The target was histidinol-phosphatase: MRLALFDLDNTLLGGDSDHAWGDYLCERGFLDPIAYKTRNDEFYQDYLAGKLDNAAYLNFCLEILGRTEMAVLDAWHSDYMRDCIEPIVLPQALELLKKHRDAGDKLVIITATNRFVTAPIAARLGVETLIATECEMVDGRYSGRSTDIPCFREGKVTRLNRWLEETGYSLDDSYFYSDSMNDLPLLEQVANPVAVDPDPNLRAEAEKRGWPVISLRG

The starting nanobody, numbered sequentially along its chain, was: EVQLVESGGGLVKPGGSLRLSCAASGFTFSDYYMAWFRQAPGKEREFVSAISLGGFPIYADSVKGRFTISRDNAKNSLYLQMNSLRAEDTAVYYCARVDAKEYTWLSSELDYWGQGTLVTVSS

A model of the two together, with the target as the first chain:
Amino acid sequence: MRLALFDLDNTLLGGDSDHAWGDYLCERGFLDPIAYKTRNDEFYQDYLAGKLDNAAYLNFCLEILGRTEMAVLDAWHSDYMRDCIEPIVLPQALELLKKHRDAGDKLVIITATNRFVTAPIAARLGVETLIATECEMVDGRYSGRSTDIPCFREGKVTRLNRWLEETGYSLDDSYFYSDSMNDLPLLEQVANPVAVDPDPNLRAEAEKRGWPVISLRG
Amino acid sequence: EVQLVESGGGLVKPGGSLRLSCAASGFTFSDYYMAWFRQAPGKEREFVSAISLGGFPIYADSVKGRFTISRDNAKNSLYLQMNSLRAEDTAVYYCARVDAKEYTWLSSELDYWGQGTLVTVSS
Repeated sequence: MRLALFDLDNTLLGGDSDHAWGDYLCERGFLDPIAYKTRNDEFYQDYLAGKLDNAAYLNFCLEILGRTEMAVLDAWHSDYMRDCIEPIVLPQALELLKKHRDAGDKLVIITATNRFVTAPIAARLGVETLIATECEMVDGRYSGRSTDIPCFREGKVTRLNRWLEETGYSLDDSYFYSDSMNDLPLLEQVANPVAVDPDPNLRAEAEKRGWPVISLRG
Repeated sequence: EVQLVESGGGLVKPGGSLRLSCAASGFTFSDYYMAWFRQAPGKEREFVSAISLGGFPIYADSVKGRFTISRDNAKNSLYLQMNSLRAEDTAVYYCARVDAKEYTWLSSELDYWGQGTLVTVSS
């Protein structure tokens, strides 16, 4: 069975689900946007100085999950899906997913955005297999920390390889659809890399390598 | 001294309505998020509804479409209009203050609660 792998944000969606999640909480007044921005700016300055603690930054992004009742998180996410995600589900992305599904391909979303944000989105898109940045659970609640290898850049390749070993699938004749140069390590591993509405760096790289460049936005 | 005082509970038949009130004092009401939680006998306290500083409400799935939360900052009051009540809505209802700067929406970490008001939905 051939694999069809998809990045989520700015590939199957007309925007970034993680950014939209933070915006939702701030715009609806459930996070203080000033306090959030102050902490985020401190991490950004560490990034510019070459001293960003990646684990601490990811934990900062996930902190609200560990400080919020599951019922509140579910209520927030349900509202977020209706107001923030549904408007950016791309009709052409649904057509592409259907094309691969009708061909008998195994559909996989592989994303740097965490599983709490993305699992209901994957379900909305009809994709059963999701490889995402994982959120630590302790006693039925989020701890506010990530776990496992972040599903980002080379980490996507590592996470995918573990999944391939566990399931017996291979990358023979496989497809991977992505918009971002950050996904170059995985794009280099698949049989049919496809640039989708790519950032300028990936567009240039795809043209140089002769990879197809497509749009799902019009 | 921070005080939250709930009122408006009572006995009601299924399909009926009640309006709960929470009178707040001892703090600047408009600076805080406000929430309703409930606790049925033998169960854990559970989230019902919350309202942000800007007046944006959220609801637990079990009450969405039936309950309406609101606040009146001039009167330092929080309200819960409960319509189409069901037997499973029977509980003690608690008003809670949530400090946005503390970044907590965990009932176990909220320090200021009212005494509660009993709602009984029974034929």

All structures and binding outcomes here were predicted in silico by modelling the interface, not measured.

The first variant combined Ser52 to Leu in CDR2 with Leu106 to Asp in CDR3, and its predicted effect was strongly negative. In the starting design, Ser52 hydrogen-bonded to the backbone of target Arg28, while Leu106 lay against target Arg67, Thr68, Glu69 and Arg141. The variant could not be placed reliably on the target. Losing a hydroxyl and bringing a carboxylate near target Glu69 were both plausible costs. The starting design remained the reference.

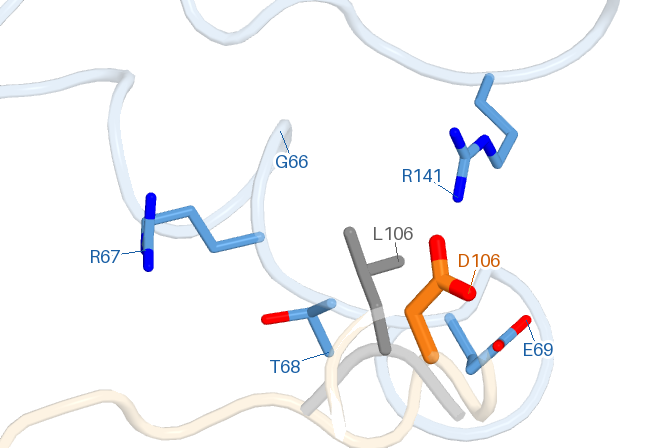
Leu106 to Asp, overlaid on the reference pose near target Arg67, Glu69 and Arg141, with the old side chain gray, the new one orange and target residues blue. Throughout, dashed lines are the polar contacts of just the one model drawn; only those that persist from model to model count as bonds in the text.

Ser107 to Ala together with Ser108 to Glu, both in CDR3, was predicted to improve binding. Position 107 gave up its side-chain hydrogen bond to target Glu69 but kept the one from its backbone. Ser108 had only grazed that glutamate, whereas Glu108 formed a salt bridge with target Arg141, despite lying near the like charge of Glu69. Either mutation could have supplied the gain, and both entered the reference.

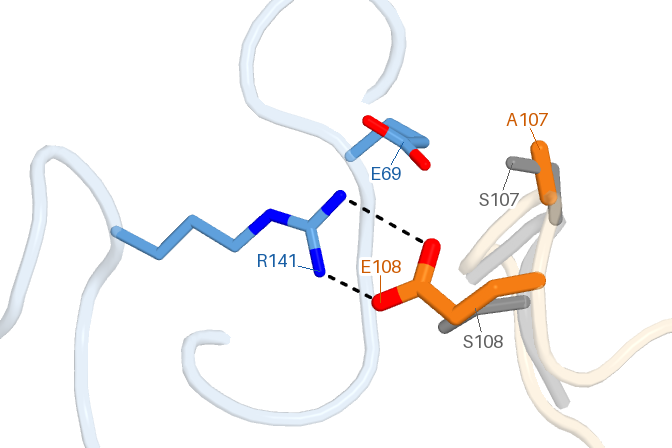
Ser107 to Ala and Ser108 to Glu beside target Glu69 and Arg141.

For Tyr103 to Gln in CDR3, the predicted effect was positive. The tyrosine had rested against target Leu31. Glutamine lost that contact while preserving the backbone hydrogen bond to target Arg67. The ring was evidently dispensable, although the contacts did not explain why replacing it helped. Gln103 was carried forward.

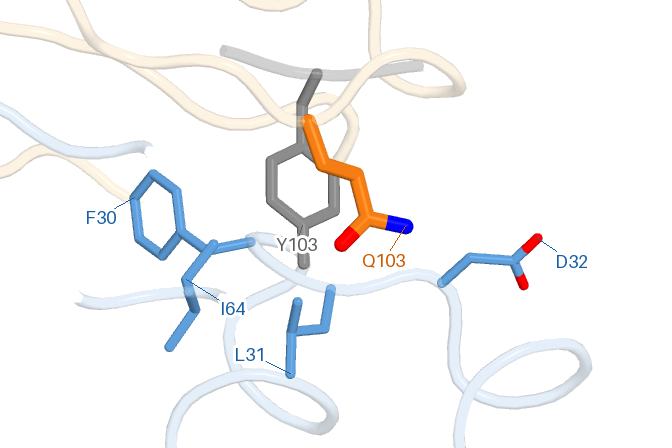
Tyr103 to Gln with target Phe30, Leu31, Asp32 and Ile64.

A variant pairing Leu53 to Ile in CDR2 with Glu102 to Asn in CDR3 was predicted to impair binding. Position 53 lost a marginal contact with target Gly29, and binder Tyr33 no longer packed against target Phe30. Asn102 kept the backbone hydrogen bond to target Arg67, but removing a negative charge near that arginine may have been costly, as may the branching of isoleucine close to the backbone. Neither mutation was kept.

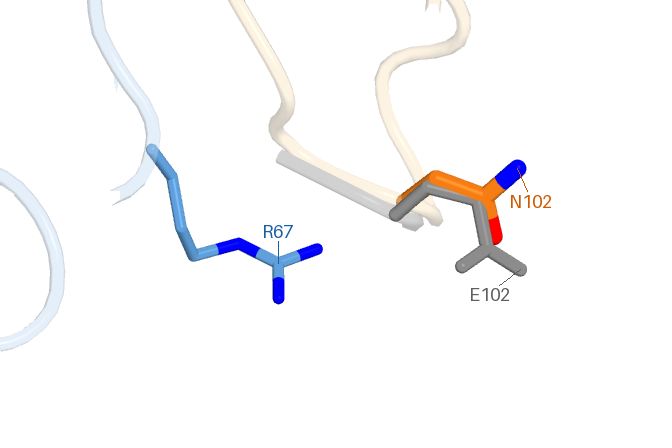
Glu102 to Asn beside target Arg67.

With Ala107 to Arg and Glu108 to Arg, the predicted effect was strongly negative. The reference had used these CDR3 positions for a backbone hydrogen bond to target Glu69 and a salt bridge to target Arg141, whereas the variant had no dependable binding pose. Two bulky cations probably fitted poorly near target Arg67 and Arg141, even with Glu69 close by. The reference was unchanged.

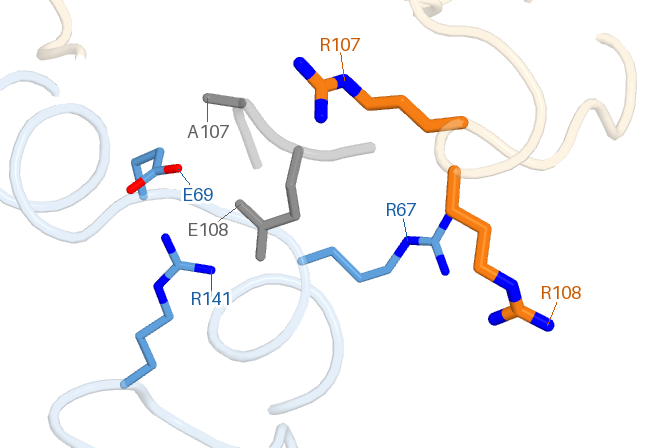
Ala107 to Arg and Glu108 to Arg, overlaid on the reference pose with target Arg67, Glu69 and Arg141.

The CDR3 mutation Trp105 to Gln was predicted to impair binding severely. The indole had contacted target Phe30, Thr68, Val72 and Trp76, a largely hydrophobic patch where loops met a helix. Glutamine kept the main-chain hydrogen bonds with target Arg67 and Glu69 but no longer reached Phe30 or Val72. Hydrogen bonds from binder Tyr33 to target Gly29 and from binder Lys64 to target Ser78 also disappeared. New contacts by binder Phe56, Lys101 and Thr104 did not compensate, suggesting that the patch needed a broad nonpolar surface. Trp105 stayed.

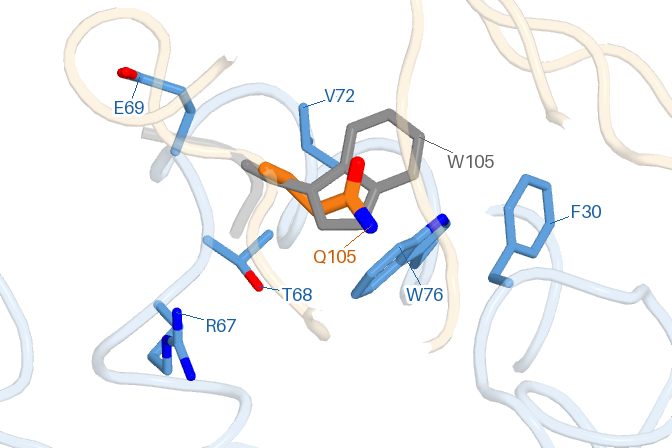
Trp105 to Gln among target Phe30, Thr68, Val72 and Trp76.

Ser52 to His in CDR2, made with Thr104 to Glu in CDR3, had a large negative predicted effect. Serine had bonded to the backbone of target Arg28 and fitted against Gly29 and Phe30, while histidine only brushed Arg28 and Gly29. Position 104 made little contact with target Arg67 in either form. New hydrogen bonds from binder Tyr33 and Leu106 did not rescue the variant, which was dropped. An oversized ring at 52 seemed the likelier cause, though the mutations were not tested separately.

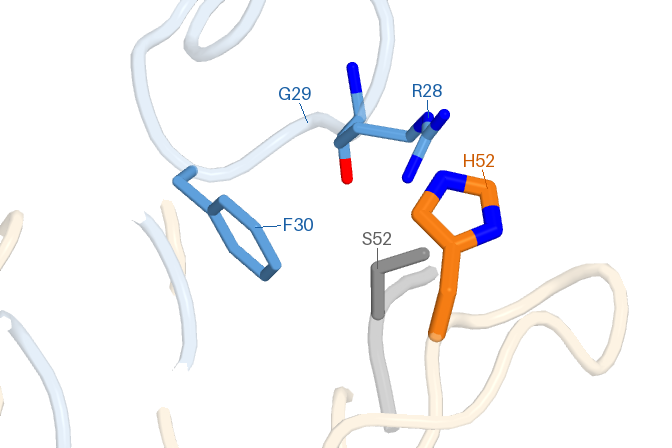
Ser52 to His beside target Arg28, Gly29 and Phe30.

Two CDR2 mutations, Leu53 to His and Phe56 to Asn, were together predicted to impair binding. His53 made no persistent target contact, and Asn56 still lay against target Arg28, though an amide offers an arginine less surface than a phenyl ring does. Binder Ser52 also lost its packing against target Phe30. A looser CDR2 fit may have outweighed the salt bridge gained between binder Glu109 and target Arg67. The reference stood.

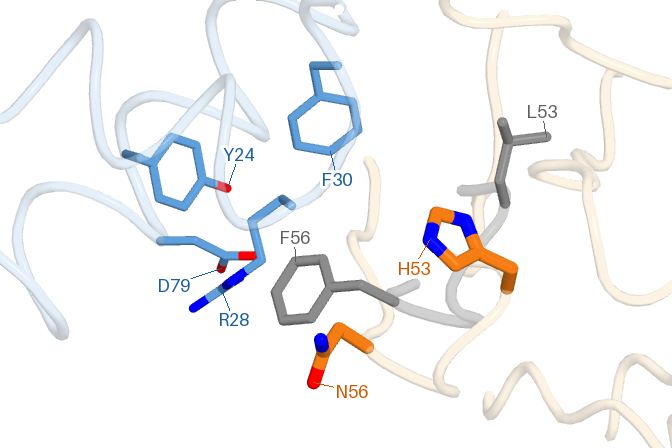
Phe56 to Asn and Leu53 to His with target Tyr24, Arg28, Phe30 and Asp79.

In CDR1, Tyr33 to Asn was predicted to improve binding greatly. Tyrosine had leaned on target Gly29 and Phe30 and hydrogen-bonded to the Gly29 backbone, whereas asparagine bonded to the backbone of both. In addition, binder Ala100 settled against target Leu31 and Asp32 and formed a main-chain hydrogen bond with the latter. The shorter side chain probably matched the exposed peptide groups of this target loop while leaving room for CDR3 to approach. This variant became the reference.

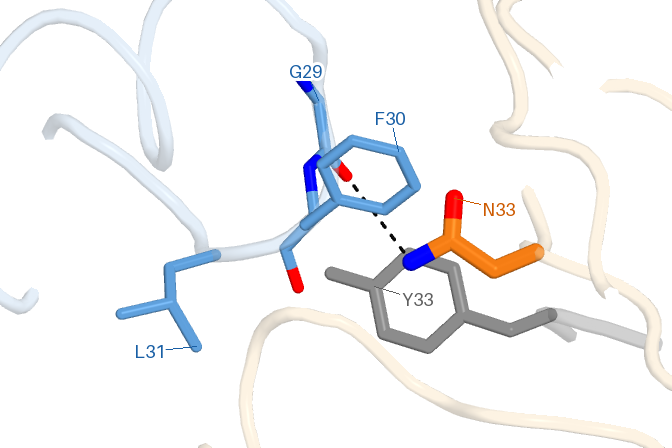
Tyr33 to Asn beside target Gly29, Phe30 and Leu31.

The predicted effect of Leu106 to Pro in CDR3 was strongly negative. Leucine had packed along target Arg67, Thr68 and Glu69 and made a main-chain hydrogen bond with Arg67. Proline, which lacks an amide hydrogen and restricts the backbone, retained only glancing contacts. The disturbance appeared to spread: binder Asn33 lost its bond to target Gly29, and binder Ala100 lost its packing against target Leu31 and its bond to Asp32. Although binder Gln103 gained contacts with target Phe30 and Ile64, the variant was discarded.

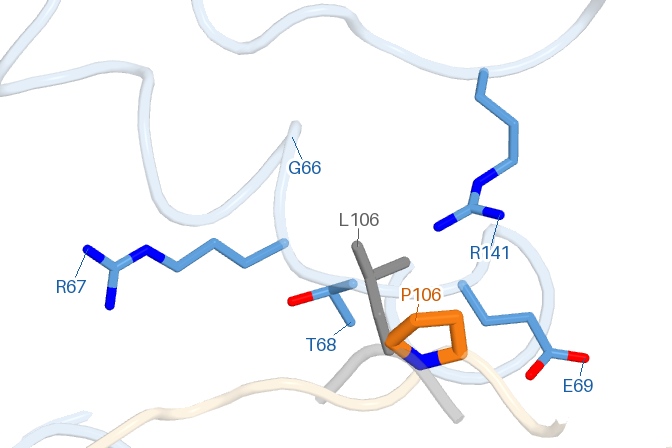
Leu106 to Pro with target Gly66 through Glu69 and Arg141.

Reverting Glu108 to Ser left predicted binding essentially unchanged. The salt bridge to target Arg141 vanished, and serine made no lasting contact in its place. The bridge therefore seemed to contribute little in this background, perhaps because water competes well for surface charges. The reference kept Glu108.

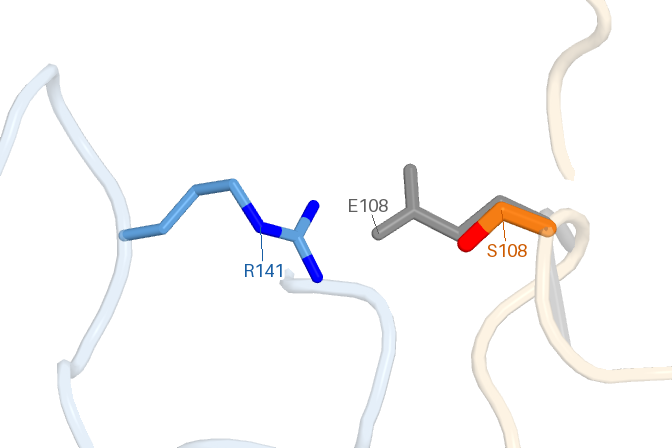
Glu108 to Ser beside target Arg141.

When Phe56 to Thr was combined with Ile58 to His in CDR2, the predicted effect was large and negative. Phe56 had rested on target Arg28, and Ile58 on target Phe30, Ala75 and Trp76. No reliable pose emerged for the variant, so its contacts were unknown, but two more polar side chains would plausibly weaken this packing. Both original residues were retained.

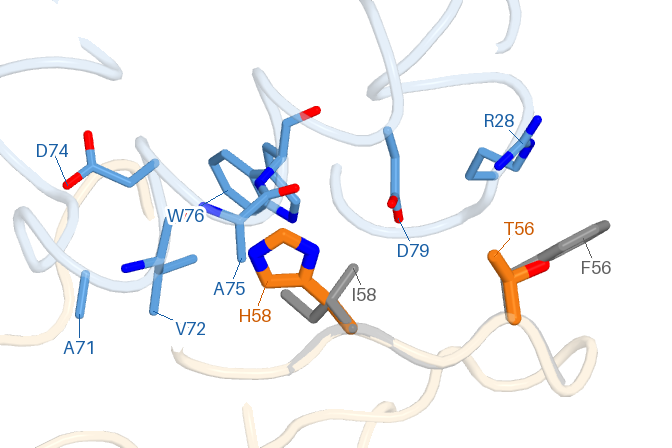
Ile58 to His and Phe56 to Thr, overlaid on the reference pose near target Arg28, Ala75 and Trp76.

Leu53 to Ser had a neutral predicted effect. Only a faint contact with target Gly29 was lost, and the reference stayed as it was. This tolerance hinted that the partner mutations at 102 and 56 mattered more in the earlier pairs involving position 53, although isoleucine and histidine need not behave like serine.

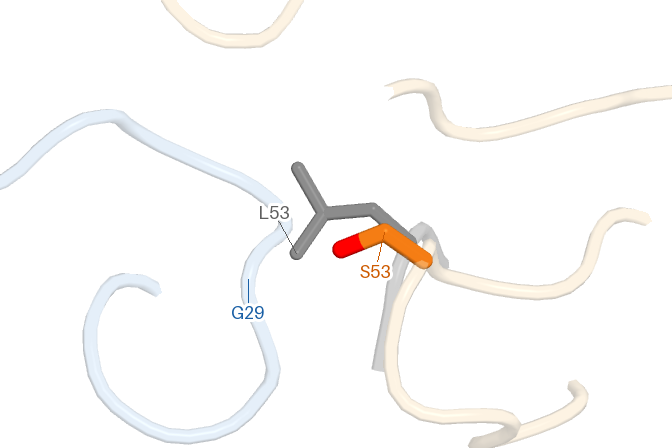
Leu53 to Ser beside target Gly29.

Tyr59 to Met in CDR2 made no appreciable difference to predicted binding. Both side chains merely skimmed target Ala75, as expected at the rim of an interface. Binder Asp61 came near target Asp74 while binder Lys64 moved away from target Arg82, exchanging one like-charge pairing for another. The mutation was not adopted.

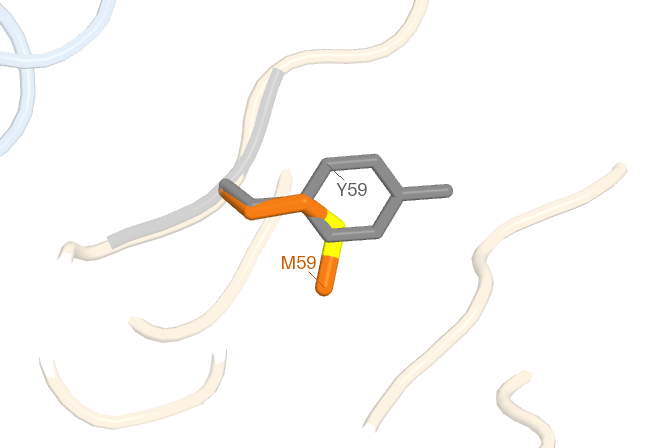
Tyr59 to Met, with no target residue close enough to be drawn.

The best design carried Tyr33 to Asn, Tyr103 to Gln, Ser107 to Ala and Ser108 to Glu. Its interface was modelled with confidence, and it was predicted to bind far better than the start: EVQLVESGGGLVKPGGSLRLSCAASGFTFSDYNMAWFRQAPGKEREFVSAISLGGFPIYADSVKGRFTISRDNAKNSLYLQMNSLRAEDTAVYYCARVDAKEQTWLAEELDYWGQGTLVTVSS

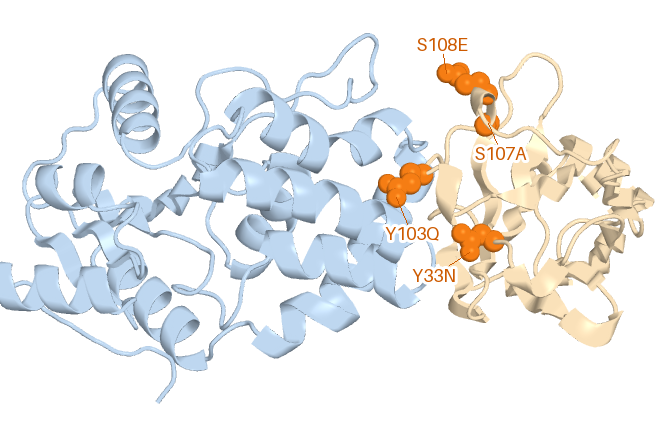
The final complex, with the target pale blue, the binder pale orange and the side chains that differ from the start as orange spheres.

Overall, the predictions favored a binder that covered the target's hydrophobic patch around Phe30, Val72 and Trp76, using a large aromatic at 105 supported by nonpolar Ile58 and framework Phe47. Facing the target backbone from Arg28 to Phe30, they favored small hydrogen-bonding side chains, clearly Asn33 and probably Ser52, with Phe56 against target Arg28 and Ala100 close to target Asp32. In CDR3, they preferred glutamine to tyrosine at 103, along with leucine at 106 and a backbone free to bond with target Arg67 and Glu69. Binder positions 53, 59 and 108 each tolerated a single substitution. The changes to avoid were glutamine at 105 and proline at 106 and, on the evidence of paired mutations only, bulk at 52, aspartate at 106, polar residues at 56 and 58, loss of the acid at 102, and arginines at 107 and 108.